Client: The target is the ribonuclease P protein component from an unclassified member of the Acidobacteriota: MGLPPSSAGNPLTPADSGARGRTFPREARLVQRGEFDAVYRTGKRRSSSHFTVFFRANELGQSRFGFSIKKALGGAVVRNRIRRRVREIVRCHRTEIPAGWDIVIHPKSSVTRTAFAALTADLLRLLKNV

The starting design is a 90-residue minibinder: QREREEMERLFDYLAEKIRKKIEELGDKEALEAIDKLVRMQREGVEAELSEEEAKARGQEIAAPFYRLLMLYSDPEEEDRAWRLLKYLFQ

This is the structural model for those sequences.
Amino acid sequence: MGLPPSSAGNPLTPADSGARGRTFPREARLVQRGEFDAVYRTGKRRSSSHFTVFFRANELGQSRFGFSIKKALGGAVVRNRIRRRVREIVRCHRTEIPAGWDIVIHPKSSVTRTAFAALTADLLRLLKNV
Amino acid sequence: QREREEMERLFDYLAEKIRKKIEELGDKEALEAIDKLVRMQREGVEAELSEEEAKARGQEIAAPFYRLLMLYSDPEEEDRAWRLLKYLFQ
């Protein structure tokens, strides 16, 4: 009654997908210039103290994320750290963000001075309301 | 006309700001790219293009210019950059 079928059940259960949902797979990334351009050309924009996000509906059934880190934010080491921290927020919280959007995230200069938990709350506030 | 002239001034403002940043950072390829785009924009203005031709020129400039803005502008300029982008992509 409460026992799932051991091997006759769904081998692609949500539990397996959930464990892998904490990863940031390639299909959840915006990579191509044309994909970024489409978001900028036809999308909408929202802003906070620490981020600007651009977003556009897609028809893929999942959201995809791209990152644009301005050179004004620092040298390569600093910008790579910013990129890693923002990607980690997205990686850990992807299931909390509405599906069906192509999203480009622009960190502001304040991100270098702001605790990770505060950045997480701020970015999720923007992304949960797309 | 009025919106076009305003956007031409906005282009000049943003291009000059990021050109200074590009020079400061010593990115010679980006410097060449921004100078090329500024020349393209200036030549379009001087050539008395039709509205259709000016729109096509703007679309040709839009993506490469915005990519430079993405990298080299200050975050406080994003509202202005977005306004110009929407105009250029129309």

How does it sit?

Consultant: All structures and outcomes here are computed, so "better" and "worse" reflect predictions rather than measured affinities. The binder uses its third and fourth helices. On helix 3, Tyr66 rests against target Tyr40, Arg67 forms a salt bridge with target Asp37, and Met70, Leu71 and the loop residue Ser73 hydrogen-bond to a target loop carrying Lys70 and Lys71. On helix 4, Glu78, Asp79 and Trp82 face the target's strand residues Arg45, Thr52 and Phe54, while Leu85, Lys86 and Phe89 meet its helical Tyr40 and Arg41.

Client: Is the R67H, S73T mutant worth pursuing for binding?

Consultant: No, it is predicted to bind worse than the start. No reliable pose emerges. Histidine probably cannot replace Arg67's salt bridge, but Ser73's hydrogen bond to target Lys70 is also at stake.

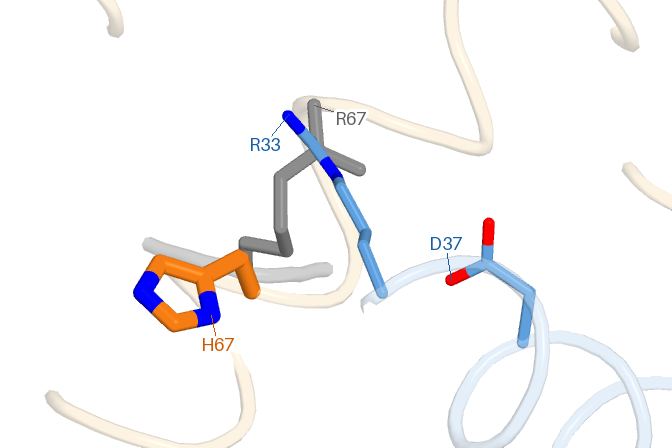
R67H beside target Arg33 and Asp37, with the old side chain gray, the new one orange and target residues blue. Throughout, dashed lines are the polar contacts of just the one model drawn; the text follows the consensus of the predictions, so the two can differ.

Client: How does E78F with F89L look?

Consultant: Poor; predicted binding deteriorates, and the binder's placement is uncertain. Phenylalanine cannot make Glu78's hydrogen bond to target Thr52, and leucine offers target Arg41 less surface than Phe89. Either could matter.

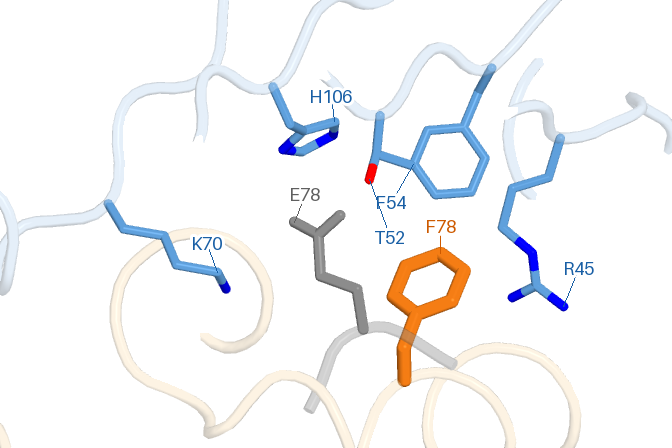
E78F among target Arg45, Thr52, Phe54, Lys70 and His106.

Client: After R67L and K86L, does binding go down?

Consultant: Yes, it is predicted to fall, with no dependable pose. Leucine side chains can supply neither Arg67's salt bridge nor Lys86's hydrogen bond to the backbone of target Arg41.

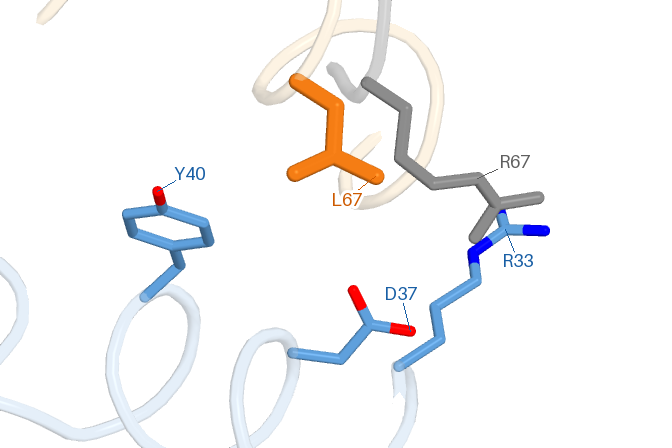
R67L near target Arg33, Asp37 and Tyr40.

Client: What is the expected outcome of A63G with S73G?

Consultant: Probably improved binding, making this the working design. Gly63, like the alanine, only grazes the target helix, while Gly73 bonds to target Lys70 through backbone. Elsewhere, Leu25, Glu29 and Met70 gain contacts with target Lys71, Arg33 and Phe54 respectively, though Phe89 leaves target Arg41. Smaller residues may let the binder settle closer, but neither substitution can be credited alone.

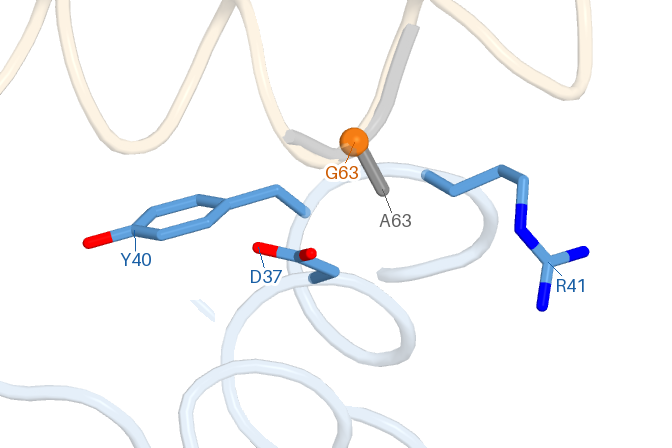
A63G near target Asp37, Tyr40 and Arg41, with the old binder laid onto the new pose.

Client: Does Y66M strengthen the binder's hold?

Consultant: Yes, predicted binding strengthens greatly, and the substitution is kept. Methionine retains the tyrosine's contact with target Tyr40 and also reaches target Phe54, suggesting that a flexible hydrophobic chain fits these rings better. Binder Trp82 and Lys86 also pick up target Gly43.

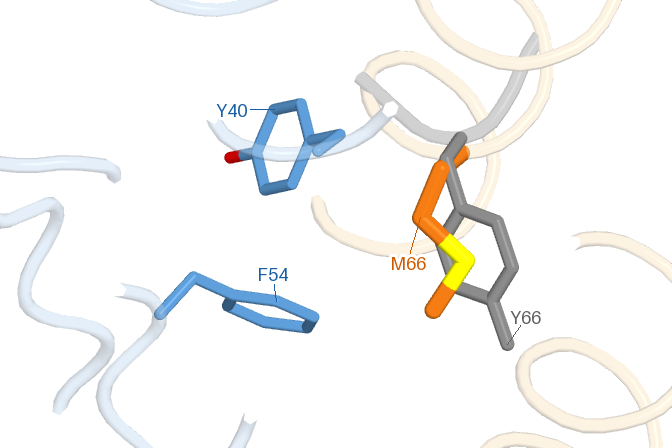
Y66M against target Tyr40 and Phe54.

Client: Is L71P worth pursuing?

Consultant: No, it is predicted to bind worse than the working design. The backbone hydrogen bond to target Lys71 survives, but Met66 loses target Phe54. Proline may distort the end of helix 3.

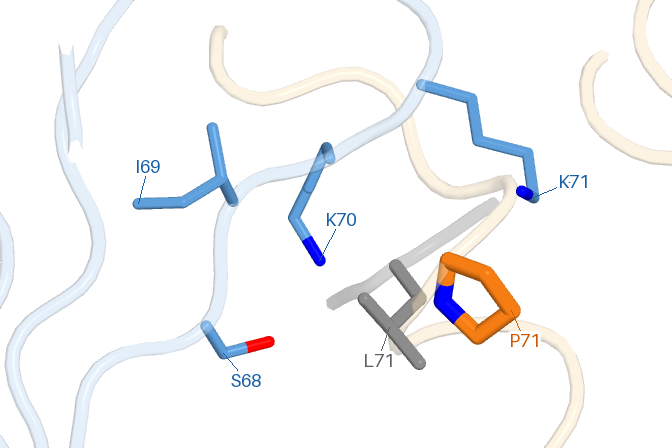
L71P beside target Ser68, Ile69, Lys70 and Lys71.

Client: How does L71M with W82V look?

Consultant: Very poor; modelled binding deteriorates sharply. Trp82 covers target Gly43, Lys44, Arg45 and Phe54, whereas valine merely brushes Arg45. Met71 lies against the target loop without the backbone hydrogen bond, and the binder shifts. Losing the broad ring is a plausible cause, though not an isolated one.

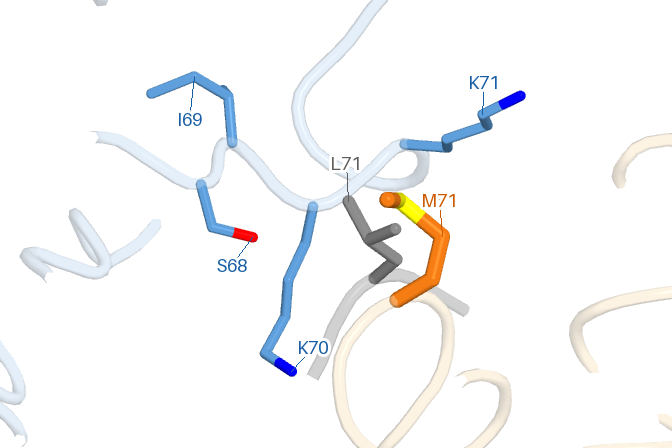
L71M beside target Ser68, Ile69, Lys70 and Lys71.

Client: After L85V, does binding go down?

Consultant: No, predicted binding goes up instead, and Val85 joins the working design. In this background neither leucine nor valine steadily touches the target from that helix 4 position. Met70 gains target Thr52, but the contacts offer no direct explanation.

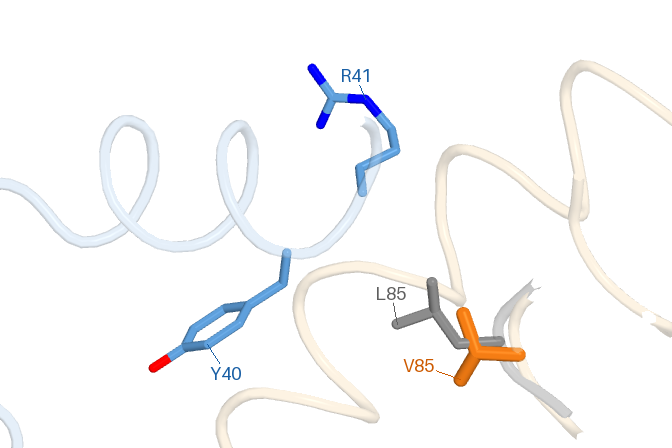
L85V near target Tyr40 and Arg41.

Client: What is the expected outcome of A62Y with M66I?

Consultant: Probably much diminished binding. On helix 3, Ala62 touches target Arg41, while tyrosine finds no stable partner. Ile66 still meets both target rings, but Met70 loses target Thr52. Tyrosine's bulk or isoleucine's branching could be responsible.

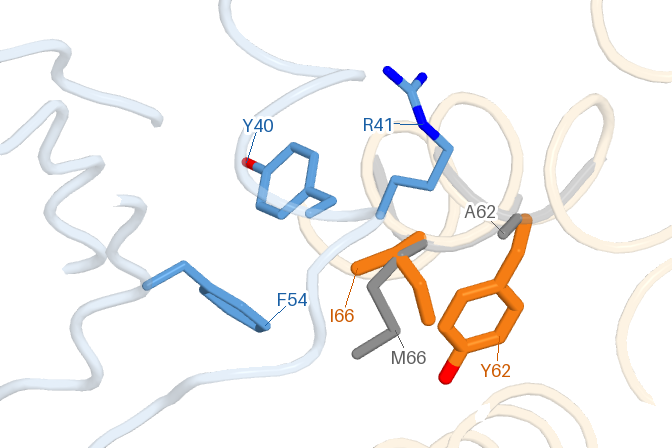
M66I and A62Y with target Tyr40, Arg41 and Phe54.

Client: Does L25E strengthen the hold?

Consultant: No, predicted binding stays roughly where it is, so Leu25 remains. Either side chain reaches from helix 1 to target Lys71, and the added negative charge yields no salt bridge.

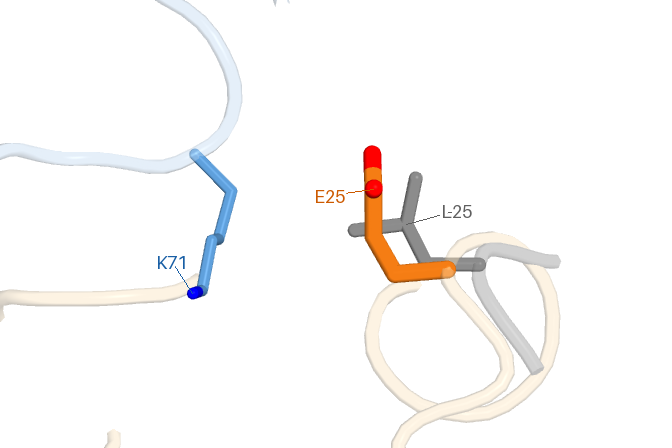
L25E next to target Lys71.

Client: Is M66S worth pursuing?

Consultant: No, it is predicted to bind far worse. Serine only skims target Asp37 and Tyr40 and misses Phe54, probably leaving methionine's hydrophobic space unfilled. Binder Glu29, Gln59 and Pro64 also lose contacts along the target helix.

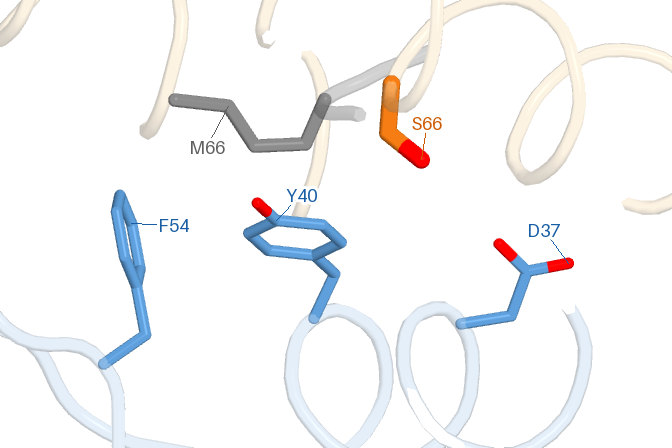
M66S near target Asp37, Tyr40 and Phe54.

Client: How does E78R look?

Consultant: Very poor; computed binding drops steeply, and no trustworthy pose remains. In the working design, Glu78 forms a salt bridge with target Lys70. Reversing the charge there, with target Arg45 also nearby, probably turns attraction into repulsion.

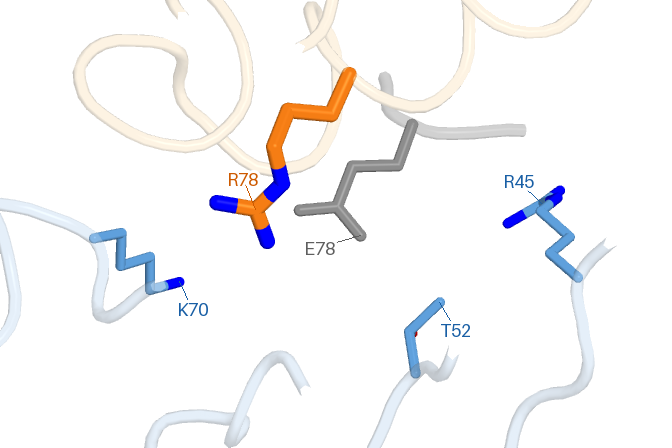
E78R among target Arg45, Thr52 and Lys70.

Client: After L71R and F89A, does binding go down?

Consultant: No, it is predicted to rise, and both are carried forward. Arg71 keeps the backbone hydrogen bond and adds packing against target Lys71, despite the like charges of that lysine and target Arg79. Ala89 touches target Arg41, which Phe89 no longer steadily does. Glu78 also switches from target Lys70 to Arg45 and Thr52. Either substitution could drive the gain.

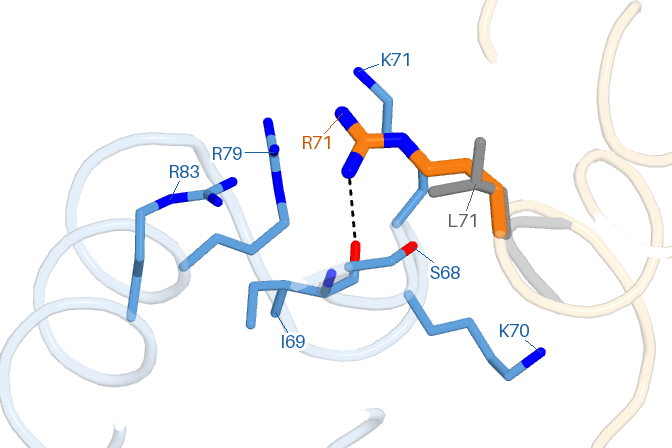
L71R near target Lys70, Lys71, Arg79 and Arg83.

Client: What is the expected outcome of R67Q with R71Q?

Consultant: Probably diminished binding. Gln67 stays against target Tyr40 but loses target Arg33 and the Asp37 salt bridge. Gln71 trades target Lys71 for hydrogen bonds to target Ser68 and the Ile69 backbone. Relieving the like-charge encounters apparently fails to compensate.

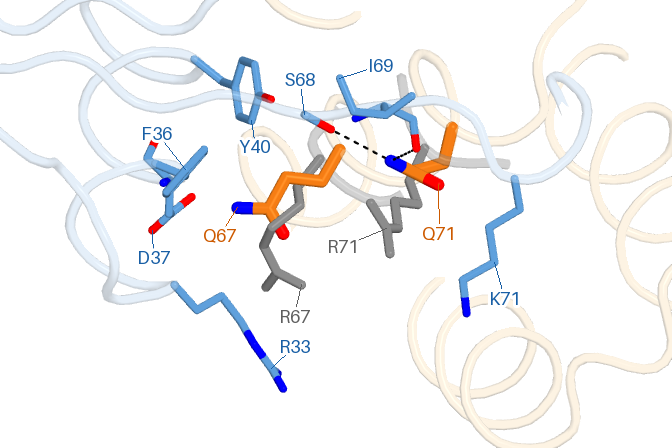
R71Q and R67Q with target Arg33, Asp37, Tyr40, Ser68, Ile69 and Lys71.

Client: Does M70F with W82L strengthen the hold?

Consultant: No, predicted binding gets much weaker, with no convincing placement. Met70 nestles against target Thr52, Phe54 and His106, and Trp82 covers the adjoining strand surface. A rigid ring may crowd the first site, or leucine may underfill the second.

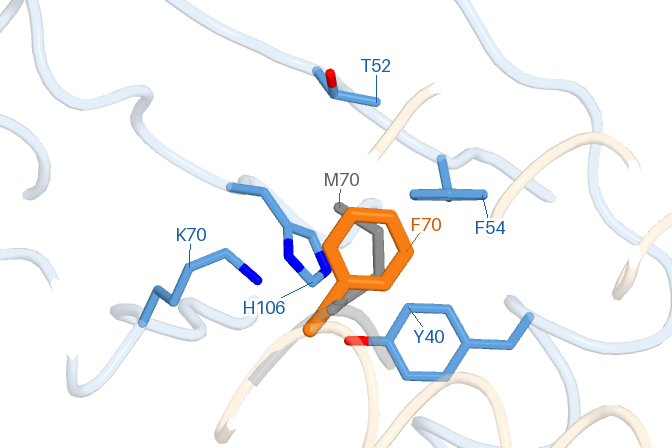
M70F among target Tyr40, Thr52, Phe54, Lys70 and His106.

Client: Is R71Q alone worth pursuing?

Consultant: Not for binding; the prediction is about unchanged, and Arg71 stays. Glutamine gives up the packing on target Lys71 but keeps the backbone hydrogen bond. The positive charge therefore seems dispensable, which points to R67Q as the liability in the earlier pair.

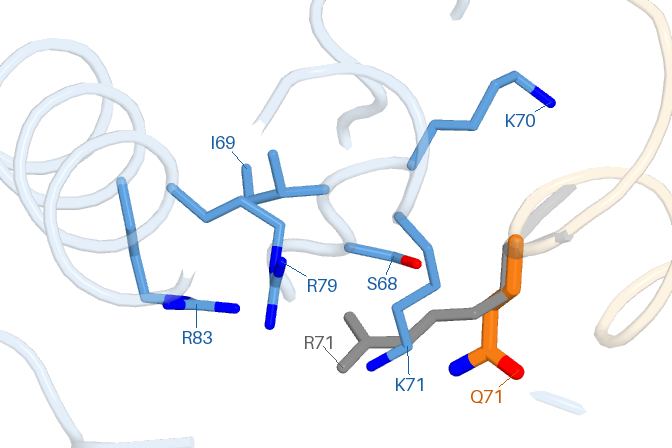
R71Q near target Lys70, Lys71, Arg79 and Arg83.

Client: How does R67Q with D79E look?

Consultant: Poor; predicted binding deteriorates. Glu79 preserves the aspartate's salt bridge with target Arg45, while Gln67 again lacks the one with target Asp37. Leu69 also loses its backbone hydrogen bond to target Lys70. Position 67 is the likelier cause, though D79E may contribute.

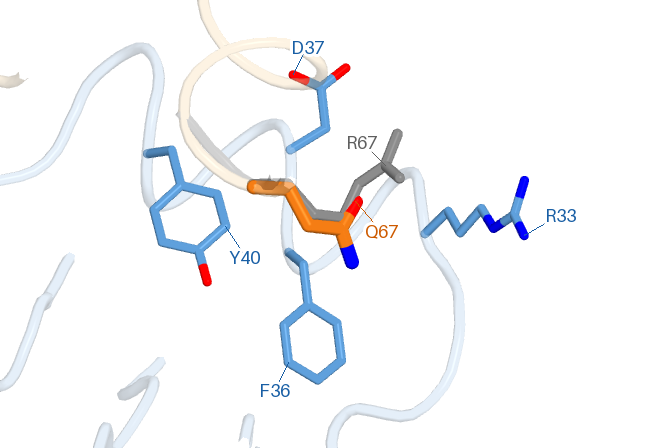
R67Q beside target Arg33, Phe36, Asp37 and Tyr40.

Client: After E78H and K86Y, does binding go down?

Consultant: Yes, predicted binding falls a long way. Glu78 engages target Arg45 and Thr52, and Lys86 hydrogen-bonds to the backbone of target Arg41 and Gly43. Neither replacement holds a lasting contact, and Trp82 loses target Gly43 and Lys44, suggesting that helix 4 loosens.

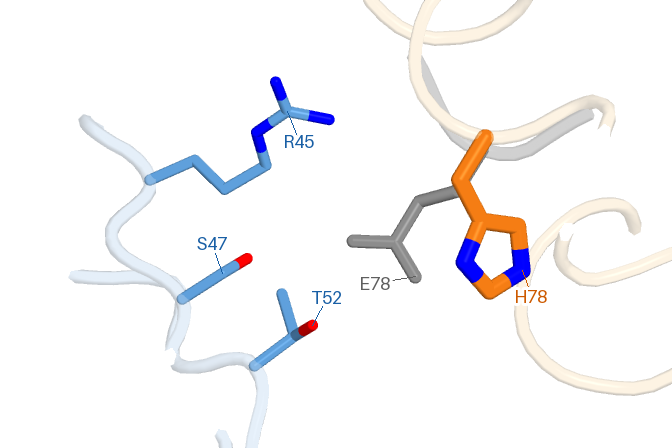
E78H near target Arg45, Ser47 and Thr52.

Client: What is the expected outcome of D27L with E78Y?

Consultant: Probably greatly diminished binding, with no reliable pose. Asp27, in a binder loop, hardly reaches target Lys71, so suspicion falls mainly on losing Glu78's salt bridge and hydrogen bond. That fits the other mutants at position 78, without clearing D27L.

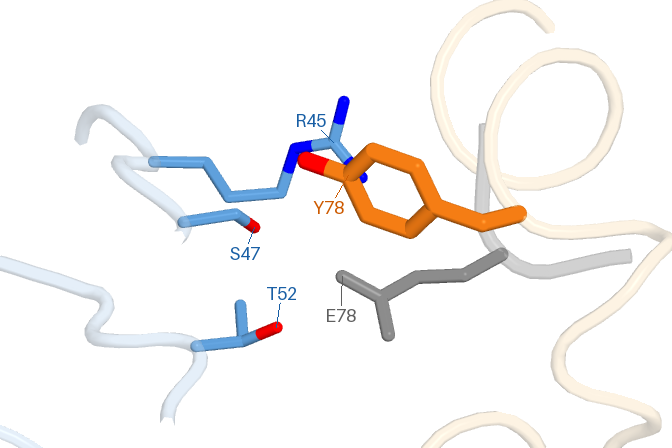
E78Y near target Arg45, Ser47 and Thr52, with the mutant laid onto the earlier design's pose.

Client: Which design ranks best overall?

Consultant: The one carrying A63G, Y66M, L71R, S73G, L85V and F89A. It is predicted to bind far better than the start, with a confidently modelled interface.

Its sequence is: QREREEMERLFDYLAEKIRKKIEELGDKEALEAIDKLVRMQREGVEAELSEEEAKARGQEIAGPFMRLLMRYGDPEEEDRAWRLVKYLAQ

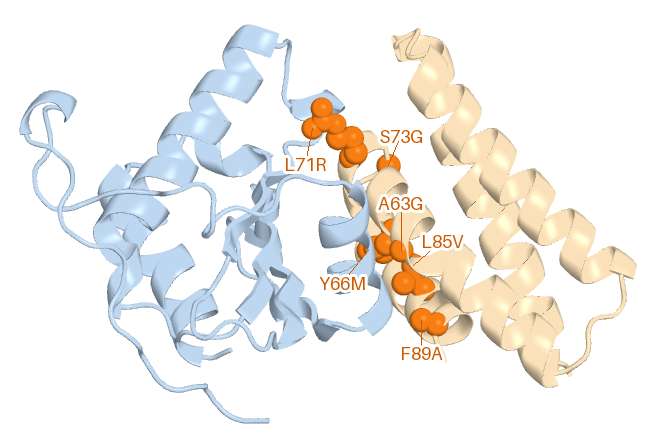
The whole final complex, with the target pale blue, the binder pale orange and side chains that differ from the start as orange spheres.

Client: What does this target want from a binder?

Consultant: The predictions favor a hydrophobic center on target Tyr40 and Phe54, served by binder Met66, Met70 and Trp82. The case is clearest at 66, where flexible methionine far outranks tyrosine and serine. Support for methionine at 70 and a broad ring at 82 comes from contacts and paired substitutions.

Around that center, they favor matched polar partners: Arg67 for target Asp37, Glu78 for target Arg45 and Thr52, an acidic residue at 79 for target Arg45, and Lys86 for the target backbone. The end of helix 3 holds the target's lysine loop largely through backbone hydrogen bonds, and arginine or glutamine serves at binder position 71. Small residues at 63, 73, 85 and 89 accompany better predictions, though only Val85 is assessed alone.

The predictions argue against proline at 71, a small polar residue at 66, giving up Arg67 or Trp82, and a positive or aromatic side chain in place of Glu78.